# Editing a minibinder against a sponge death domain-containing protein

The binder covers a mostly helical surface on a death domain-containing protein from the sponge Amphimedon queenslandica. This patch mixes nonpolar side chains with acidic, basic and small polar ones.

Target sequence: AETSESPPSKRSRTVQPTGLLDTSNLIDVLDVLGKHGYSGVSYYKLGLRLGLHSGTLDVIEKDNKGDTNSCLRKCLTAWLEQRDSVMRRGRPTYDTLIQALRDEGENAVADGIERDINSKE

Starting binder sequence: QAAEAAEDAEDEAELERLFRNYFEYKGKKYPNMDERVRSMRNYLSDREYRIALRVYREWKRENQ

Predicted starting complex, target first:
């Protein structure tokens, strides 16, 4: 085995380096939102705060009219795909989501999500 | 009519990809995936949940 000048021991497991989310995390994101009581009725304002443009959100609303869960899902999908101005507002991370929720006044939801991601399952 | 059907099919295909990726990534990491899928009913529409169940059953069959 090759040994170098690395005296501190290091865990062999990979730690998620950035907390960056992508579409593979969509169901987890929906789960923590629903678990903590986020209804999705305000998905449009959430999308704007996350960096999505009104044009994108209007299409989502038209395509999924009357189905709040589908609207929320498509909004979060577009966010995780980094569409529109998402990269300017901040990378898709739980921290960005938590802050956007607090900005909407959904502090209980944000607190619950923060607790869950810190407890790791 | 035909445009709406094409949009519905595209949406279903997107949902299938998302659920398949979720199950491939997370399906072996949770000991109680049946229970987790059941809880998805709490935040998925009826249509979304039907699709999730179909994809989950296919994934389970492939991973028996």
């Amino acid at each position: 085995a090759e040994t170098s000048e690395s005296p501190p021991s290091k865990r062999s497991r990979t730690v998620q380096p950035t907390g960056l989310l992508d579409t593979s995390n969509l169901i987890d994101v929906l789960d923590v939102l629903g678990k903590h009581g986020y209804s999705g009725v305000s998905y449009y304002k959430l999308g704007l705060r996350l960096g999505l443009h009104s044009g994108t959100l209007d299409v989502i609303e038209k395509d999924n009219k009357g189905d709040t869960n589908s609207c929320l899902r498509k909004c979060l999908t577009a966010w995780l795909e980094q569409r529109d101005s998402v990269m300017r507002r901040g990378r898709p991370t739980y921290d960005t989501l938590i802050q956007a929720l607090r900005d909407e006044g959904e502090n209980a939801v944000a607190d619950g999500i923060e607790r869950d991601i810190n407890s790791k399952e | 009519q035909a445009a709406e059907a094409a949009e519905d099919a595209e949406d279903e295909a997107e949902l299938e990809r998302l659920f398949r990726n979720y199950f491939e990534y997370k399906g072996k990491k949770y000991p109680n995936m049946d229970e987790r899928v059941r809880s998805m009913r709490n935040y998925l529409s009826d249509r979304e949940y039907r699709i999730a169940l179909r994809v989950y059953r296919e994934w389970k069959r492939e991973n028996q």

One stretch of the target supplies Leu26, Ile27 and Leu30 alongside the acidic Asp28 and Asp31, and another supplies Asn69, Ser70, Arg73, Lys74 and Thr77. The starting binder, with 64 residues and three helices, has no reliable placement on the target. Each mutant is made from, and compared with, the incumbent, meaning the best design so far. All structures and outcomes here are computed predictions, unverified by measurement.

## 1. F19V/S45L

After F19V/S45L, the predicted affinity for the target is lower. The binder loses an aromatic ring in helix 1 and gains a nonpolar side chain in a loop. Neither design docks reliably, and the two edits' effects cannot be separated.

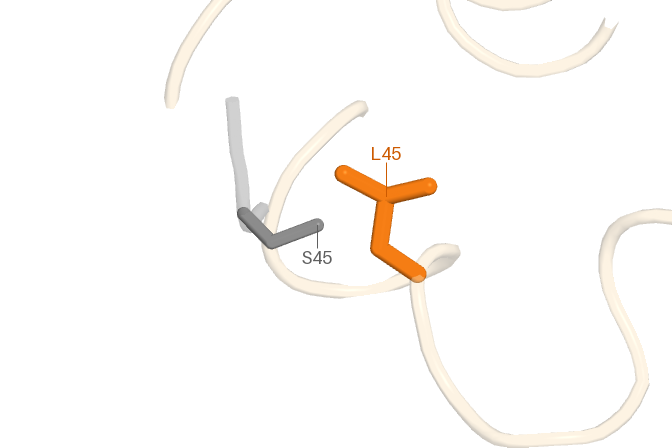
S45L, with the old binder overlaid on the new pose, the old side chain gray and the new orange; target residues, blue in close-ups, are too distant to appear. Throughout, dashed lines are the polar contacts of just the one model drawn; the discussion ignores those that don't recur across predictions.

## 2. L15F

Given L15F, predicted binding drops. The edit keeps this helix 1 position nonpolar but adds bulk. With no dependable pose before or after, contacts cannot explain the loss.

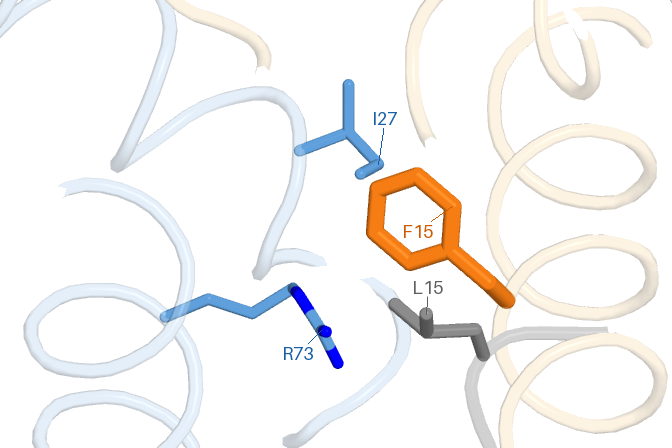
L15F with target Ile27 and Arg73.

## 3. L44K

L44K hurts modelled binding. A flexible, charged lysine replaces leucine in the loop between binder helices 2 and 3. The leucine may support the fold, but docking is uncertain in both designs.

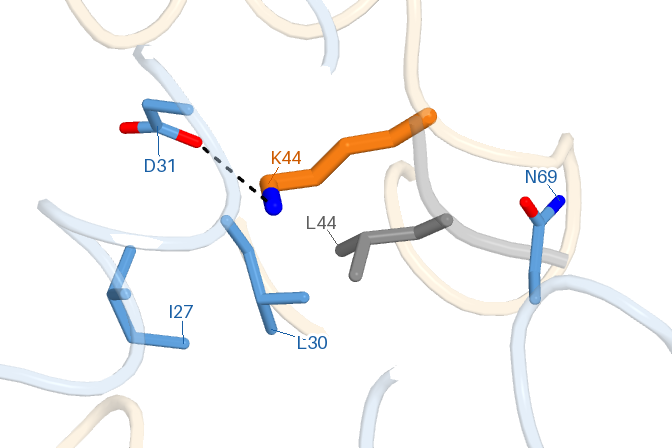
L44K with target Ile27, Leu30, Asp31 and Asn69.

## 4. Y43R

With Y43R, the computed affinity is lower. The end of binder helix 2 trades an aromatic ring for a positive charge. Losing the ring's broad surface may matter, though no trustworthy pose supports this.

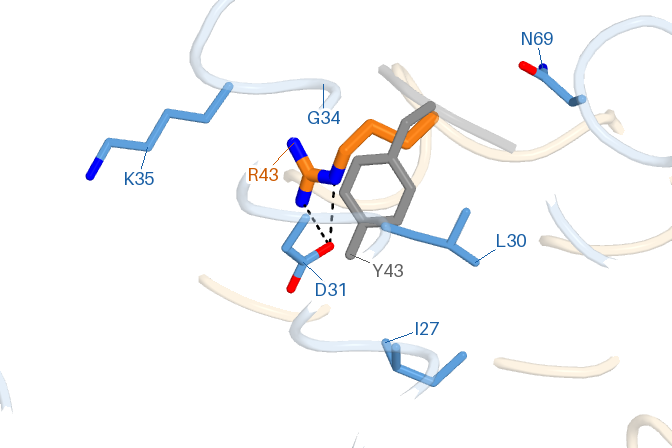
Y43R with target residues including Leu30, Asp31 and Lys35.

## 5. Y22N

Predicted binding falls with Y22N. Asparagine is smaller than tyrosine and less suited to a helix, so it may weaken binder helix 1. The interface remains unresolved.

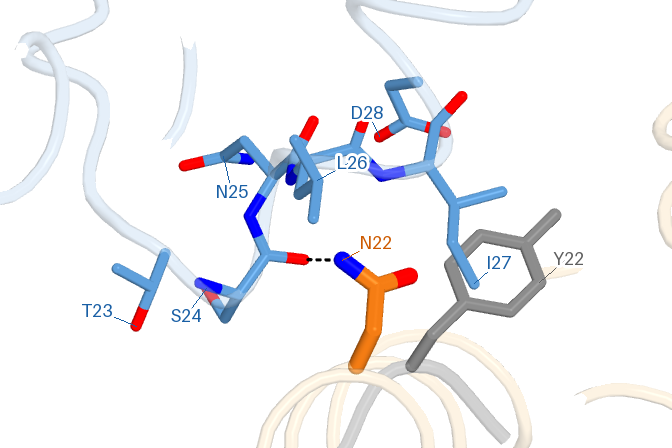
Y22N with target residues Thr23 through Asp28.

## 6. R36Q

R36Q neither helps nor hurts predicted binding appreciably, and it is not kept. Binder helix 2 loses a positive charge while staying polar. Neither side chain can be assigned a target partner with confidence.

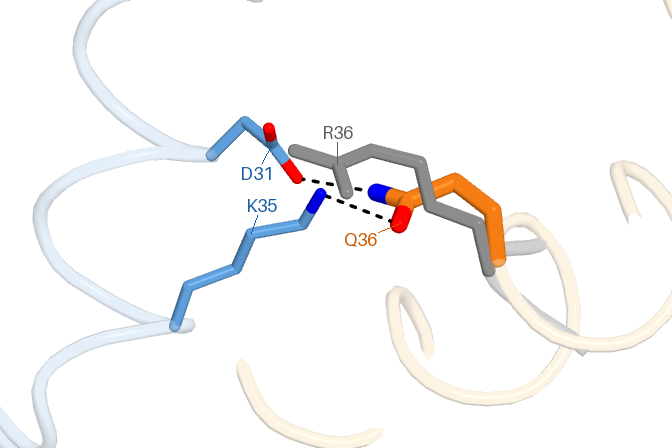
R36Q with target Asp31 and Lys35, the old binder overlaid on the new pose.

## 7. E7F/D11Y

After E7F/D11Y, the expected affinity is lower. Two acids on binder helix 1 become aromatic, removing negative charge and adding bulk. The placement stays uncertain, and neither edit can be singled out.

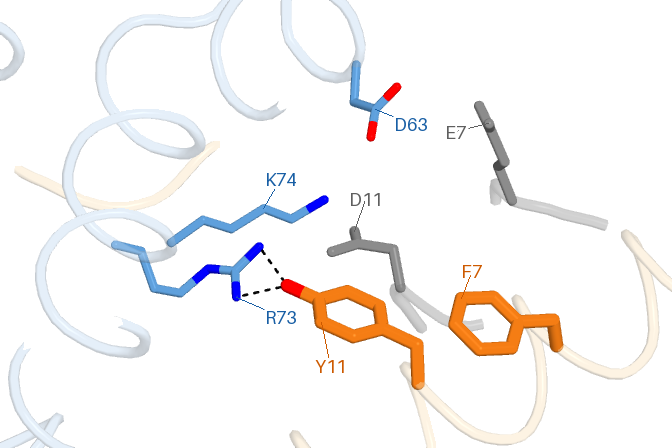
E7F/D11Y with target Asp63, Arg73 and Lys74.

## 8. E7R

Given E7R, modelled binding stays about level. Reversing this charge early in binder helix 1 yields no settled pose, and the starting design remains the incumbent.

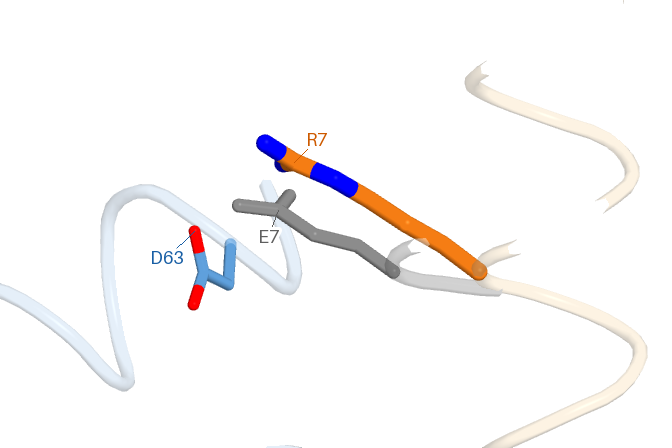
E7R with target Asp63.

## 9. E48W

E48W hurts predicted binding. A bulky indole replaces an acid near the start of binder helix 3. Either size or lost charge could be responsible, and there are no reliable contacts to distinguish them.

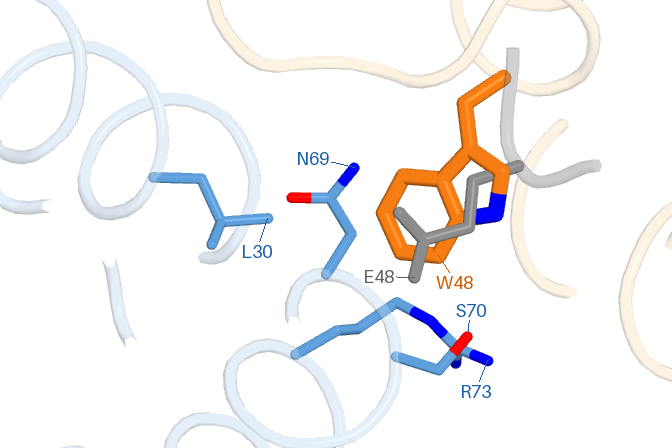
E48W with target Leu30, Asn69, Ser70 and Arg73.

## 10. E14F

After E14F, the predicted affinity is much higher. The binder now takes a well-defined pose, with Phe14 on helix 1 resting against target Leu26 and Thr77. A phenyl ring can cover the leucine and the threonine's methyl group, whereas burying glutamate there would be costly. This nonpolar contact plausibly anchors the complex, and the mutant becomes the incumbent.

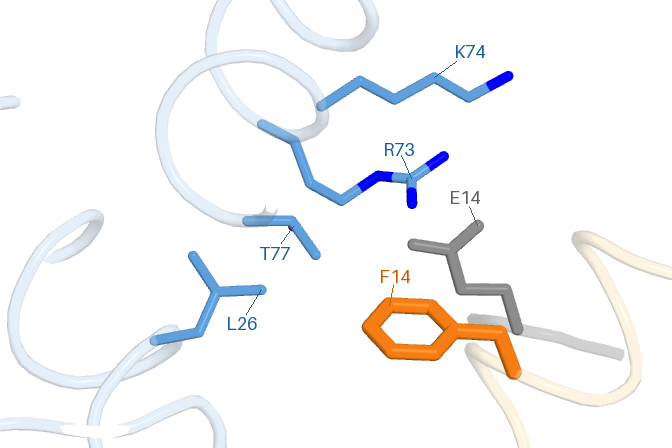
E14F with target Leu26, Arg73, Lys74 and Thr77.

## 11. S39V

Given S39V, computed binding drops sharply. Ser39, on binder helix 2, only grazes target Asp31, yet with valine the defined pose is lost. So slight a contact hardly explains the result. A branched, nonpolar side chain may suit neither the helix nor the nearby acid.

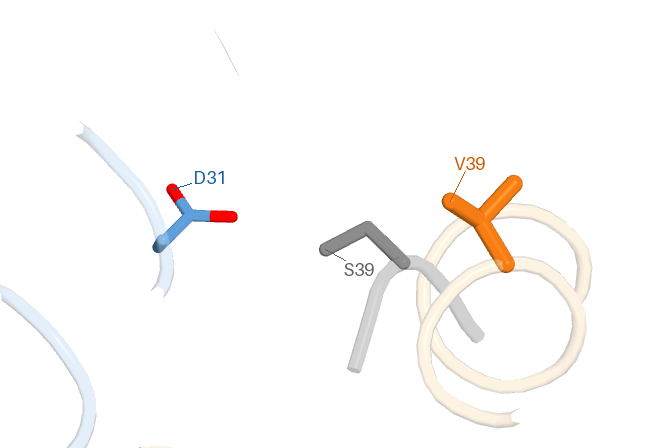
S39V with target Asp31.

## 12. L44N

L44N greatly hurts predicted binding. The binder's loop residue Leu44 has a backbone hydrogen bond with target Asn69, and the mutant no longer docks reliably. Asparagine could in principle keep such a bond, so leucine may act by holding the loop in shape. That would also fit the loss with lysine in mutant 3.

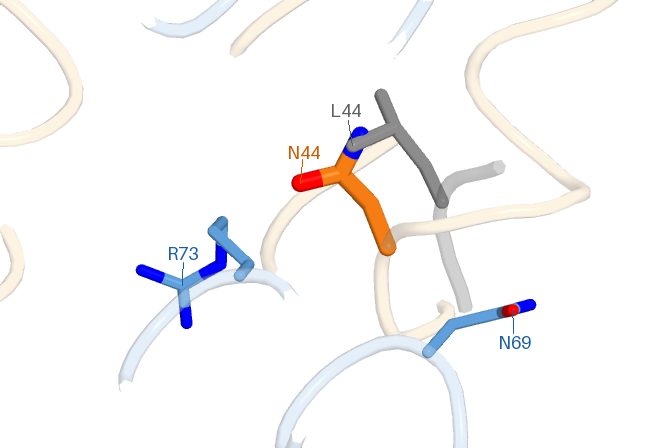
L44N with target Asn69 and Arg73.

## 13. E48D

With E48D, the modelled affinity is much higher. Glu48, on binder helix 3, hydrogen-bonds to target Ser70 and lies against target Arg73, forming a salt bridge with it. The shorter Asp48 keeps only the salt bridge, while binder Leu18 gains contact with target Ser24.

The local contacts alone do not explain so large a gain. A shorter acid may let the binder seat better while preserving the charge pair, which tryptophan could not provide. E48D joins E14F in the incumbent.

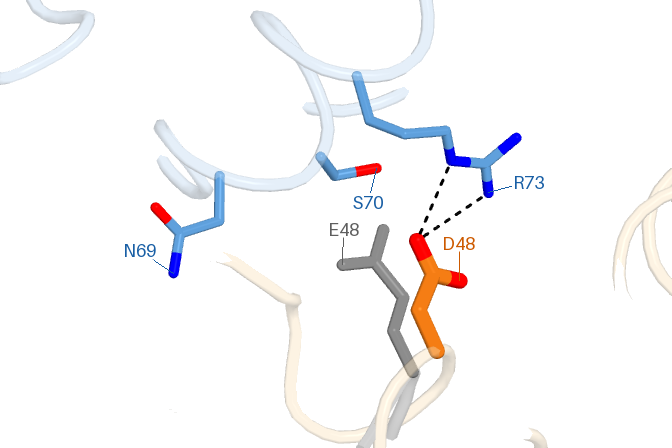
E48D with target Asn69, Ser70 and Arg73.

## 14. F14L/Y22R

Predicted binding stays roughly level with F14L/Y22R. On binder helix 1, Phe14 presses against target Thr23, Leu26 and Thr77, whereas Leu14 merely brushes the threonines. Arg22 keeps Tyr22's contact with target Ile27 and adds salt bridges to target Asp28 and Asp31.

Elsewhere, binder Tyr43 gains a hydrogen bond to target Asp31, binder Asp48 settles against target Arg73, and binder Glu7 no longer sits near the like-charged target Asp63. These gains may offset poorer packing at position 14, but neither edit is tested alone. The incumbent stands.

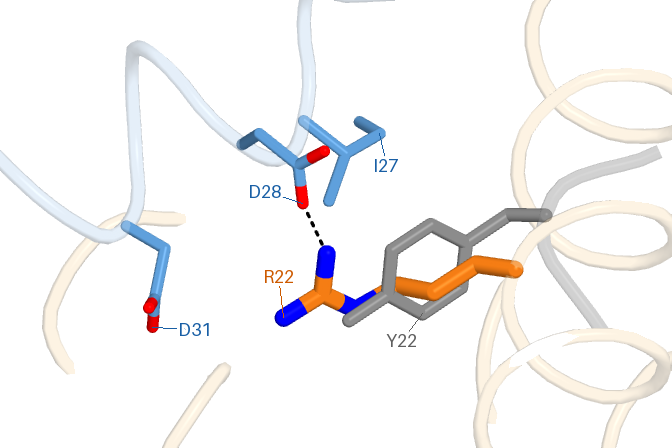
Y22R with target Ile27, Asp28 and Asp31.

## 15. Y43M

Y43M hurts computed binding severely. The ring of binder Tyr43 lies across target Leu30 and Asp31, while methionine meets target Gly34 and Tyr38 instead. A new backbone hydrogen bond between binder Asn42 and target Asn69 does not compensate. Together with the loss for arginine in mutant 4, this suggests that a flat ring suits the site better than a flexible chain.

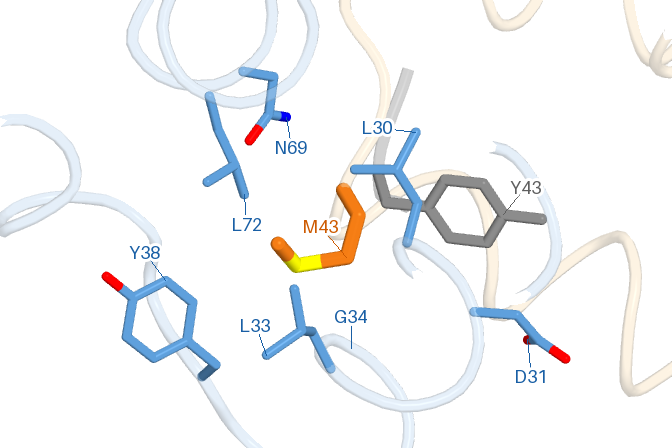
Y43M with target residues including Leu30, Asp31, Gly34 and Tyr38.

## 16. L15V/S39R

After L15V/S39R, the predicted affinity is higher. On binder helix 1, valine retains little of Leu15's contact with target Arg73. On helix 2, Ser39 has no stable partner in the incumbent, but Arg39 forms a salt bridge with target Asp31. Target Asp28 also gains a salt bridge from binder Arg36, plus a hydrogen bond and packing from binder Tyr30. Meanwhile, binder Phe14 and Leu18 lose touch with target Thr23 and Ser24, respectively.

Better pairing with the target's acids probably outweighs the lost packing, although neither edit can take sole credit. Both are carried forward.

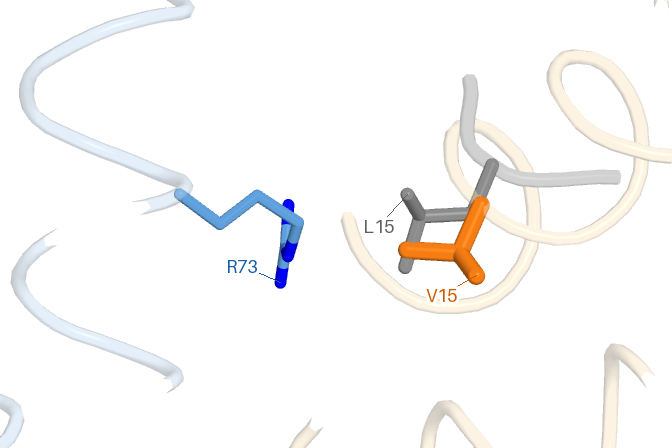
L15V with target Arg73.

## 17. R36Q/Y43E

Given R36Q/Y43E, predicted binding drops steeply. In the incumbent's helix 2, Arg36 pairs with target Asp28 and Asp31, and Tyr43 covers target Leu30 and Asp31. The mutant has no dependable pose, plausibly because it removes a positive charge and a ring while bringing an acid toward an acidic surface. The edits cannot be separated, since R36Q's earlier neutral result comes from a binder with no defined interface to lose.

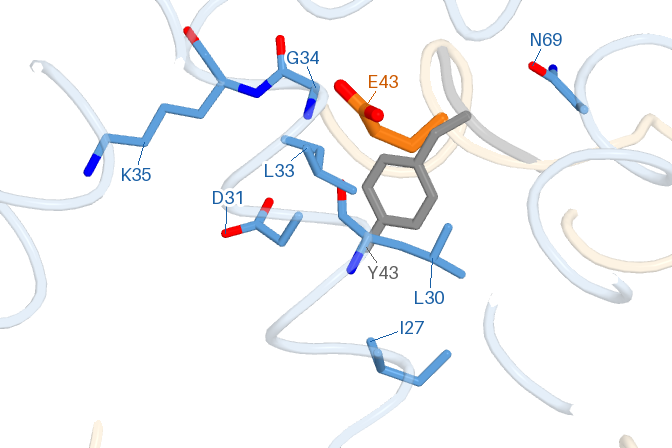
Y43E, overlaid on the earlier design's pose, with target residues including Leu30, Asp31 and Lys35.

## The best design and what the target favors

The best design is mutant 16, carrying E14F/L15V/S39R/E48D. Its interface is confidently modelled, and its predicted binding is far better than that of the starting design.

Final binder sequence: QAAEAAEDAEDEAFVERLFRNYFEYKGKKYPNMDERVRRMRNYLSDRDYRIALRVYREWKRENQ

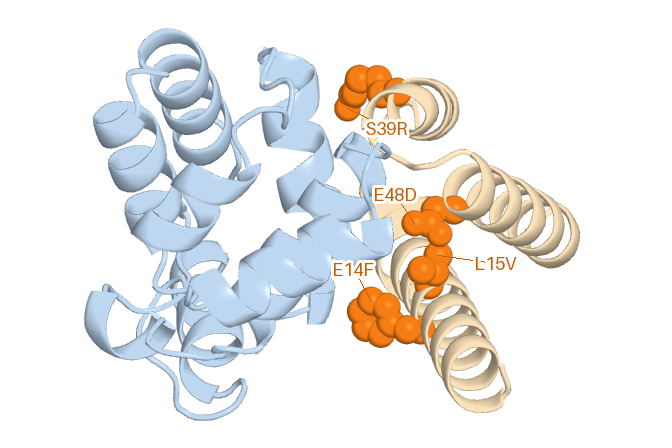
The whole final complex, with the target pale blue, the binder pale orange and side chains that differ from the start shown as orange spheres.

The predictions favor a binder that covers the target's nonpolar patch with large side chains. Binder Phe14 sits on target Leu26 and Thr77, and binder Tyr43 on target Leu30 and Asp31, with single edits supporting an aromatic ring at both positions. Binder Leu18, Phe19 and Tyr22 gather around target Ile27.

Around this core, the predictions favor complementary charges. Binder Lys26, Arg36 and Arg39 face the acidic patch of target Asp28 and Asp31, aided by a hydrogen bond from binder Tyr30. Binder Asp11 and Asp48 pair with target Arg73, and aspartate is preferred to glutamate at position 48. Binder Arg47 also lies near that arginine, a possible repulsion left untested. Binder Asn42 and Leu44 hold target Asn69 through backbone hydrogen bonds.

The predictions argue against glutamate at binder position 14, valine at 39, flexible or charged replacements for Tyr43, polar replacements for Leu44, and tryptophan at 48.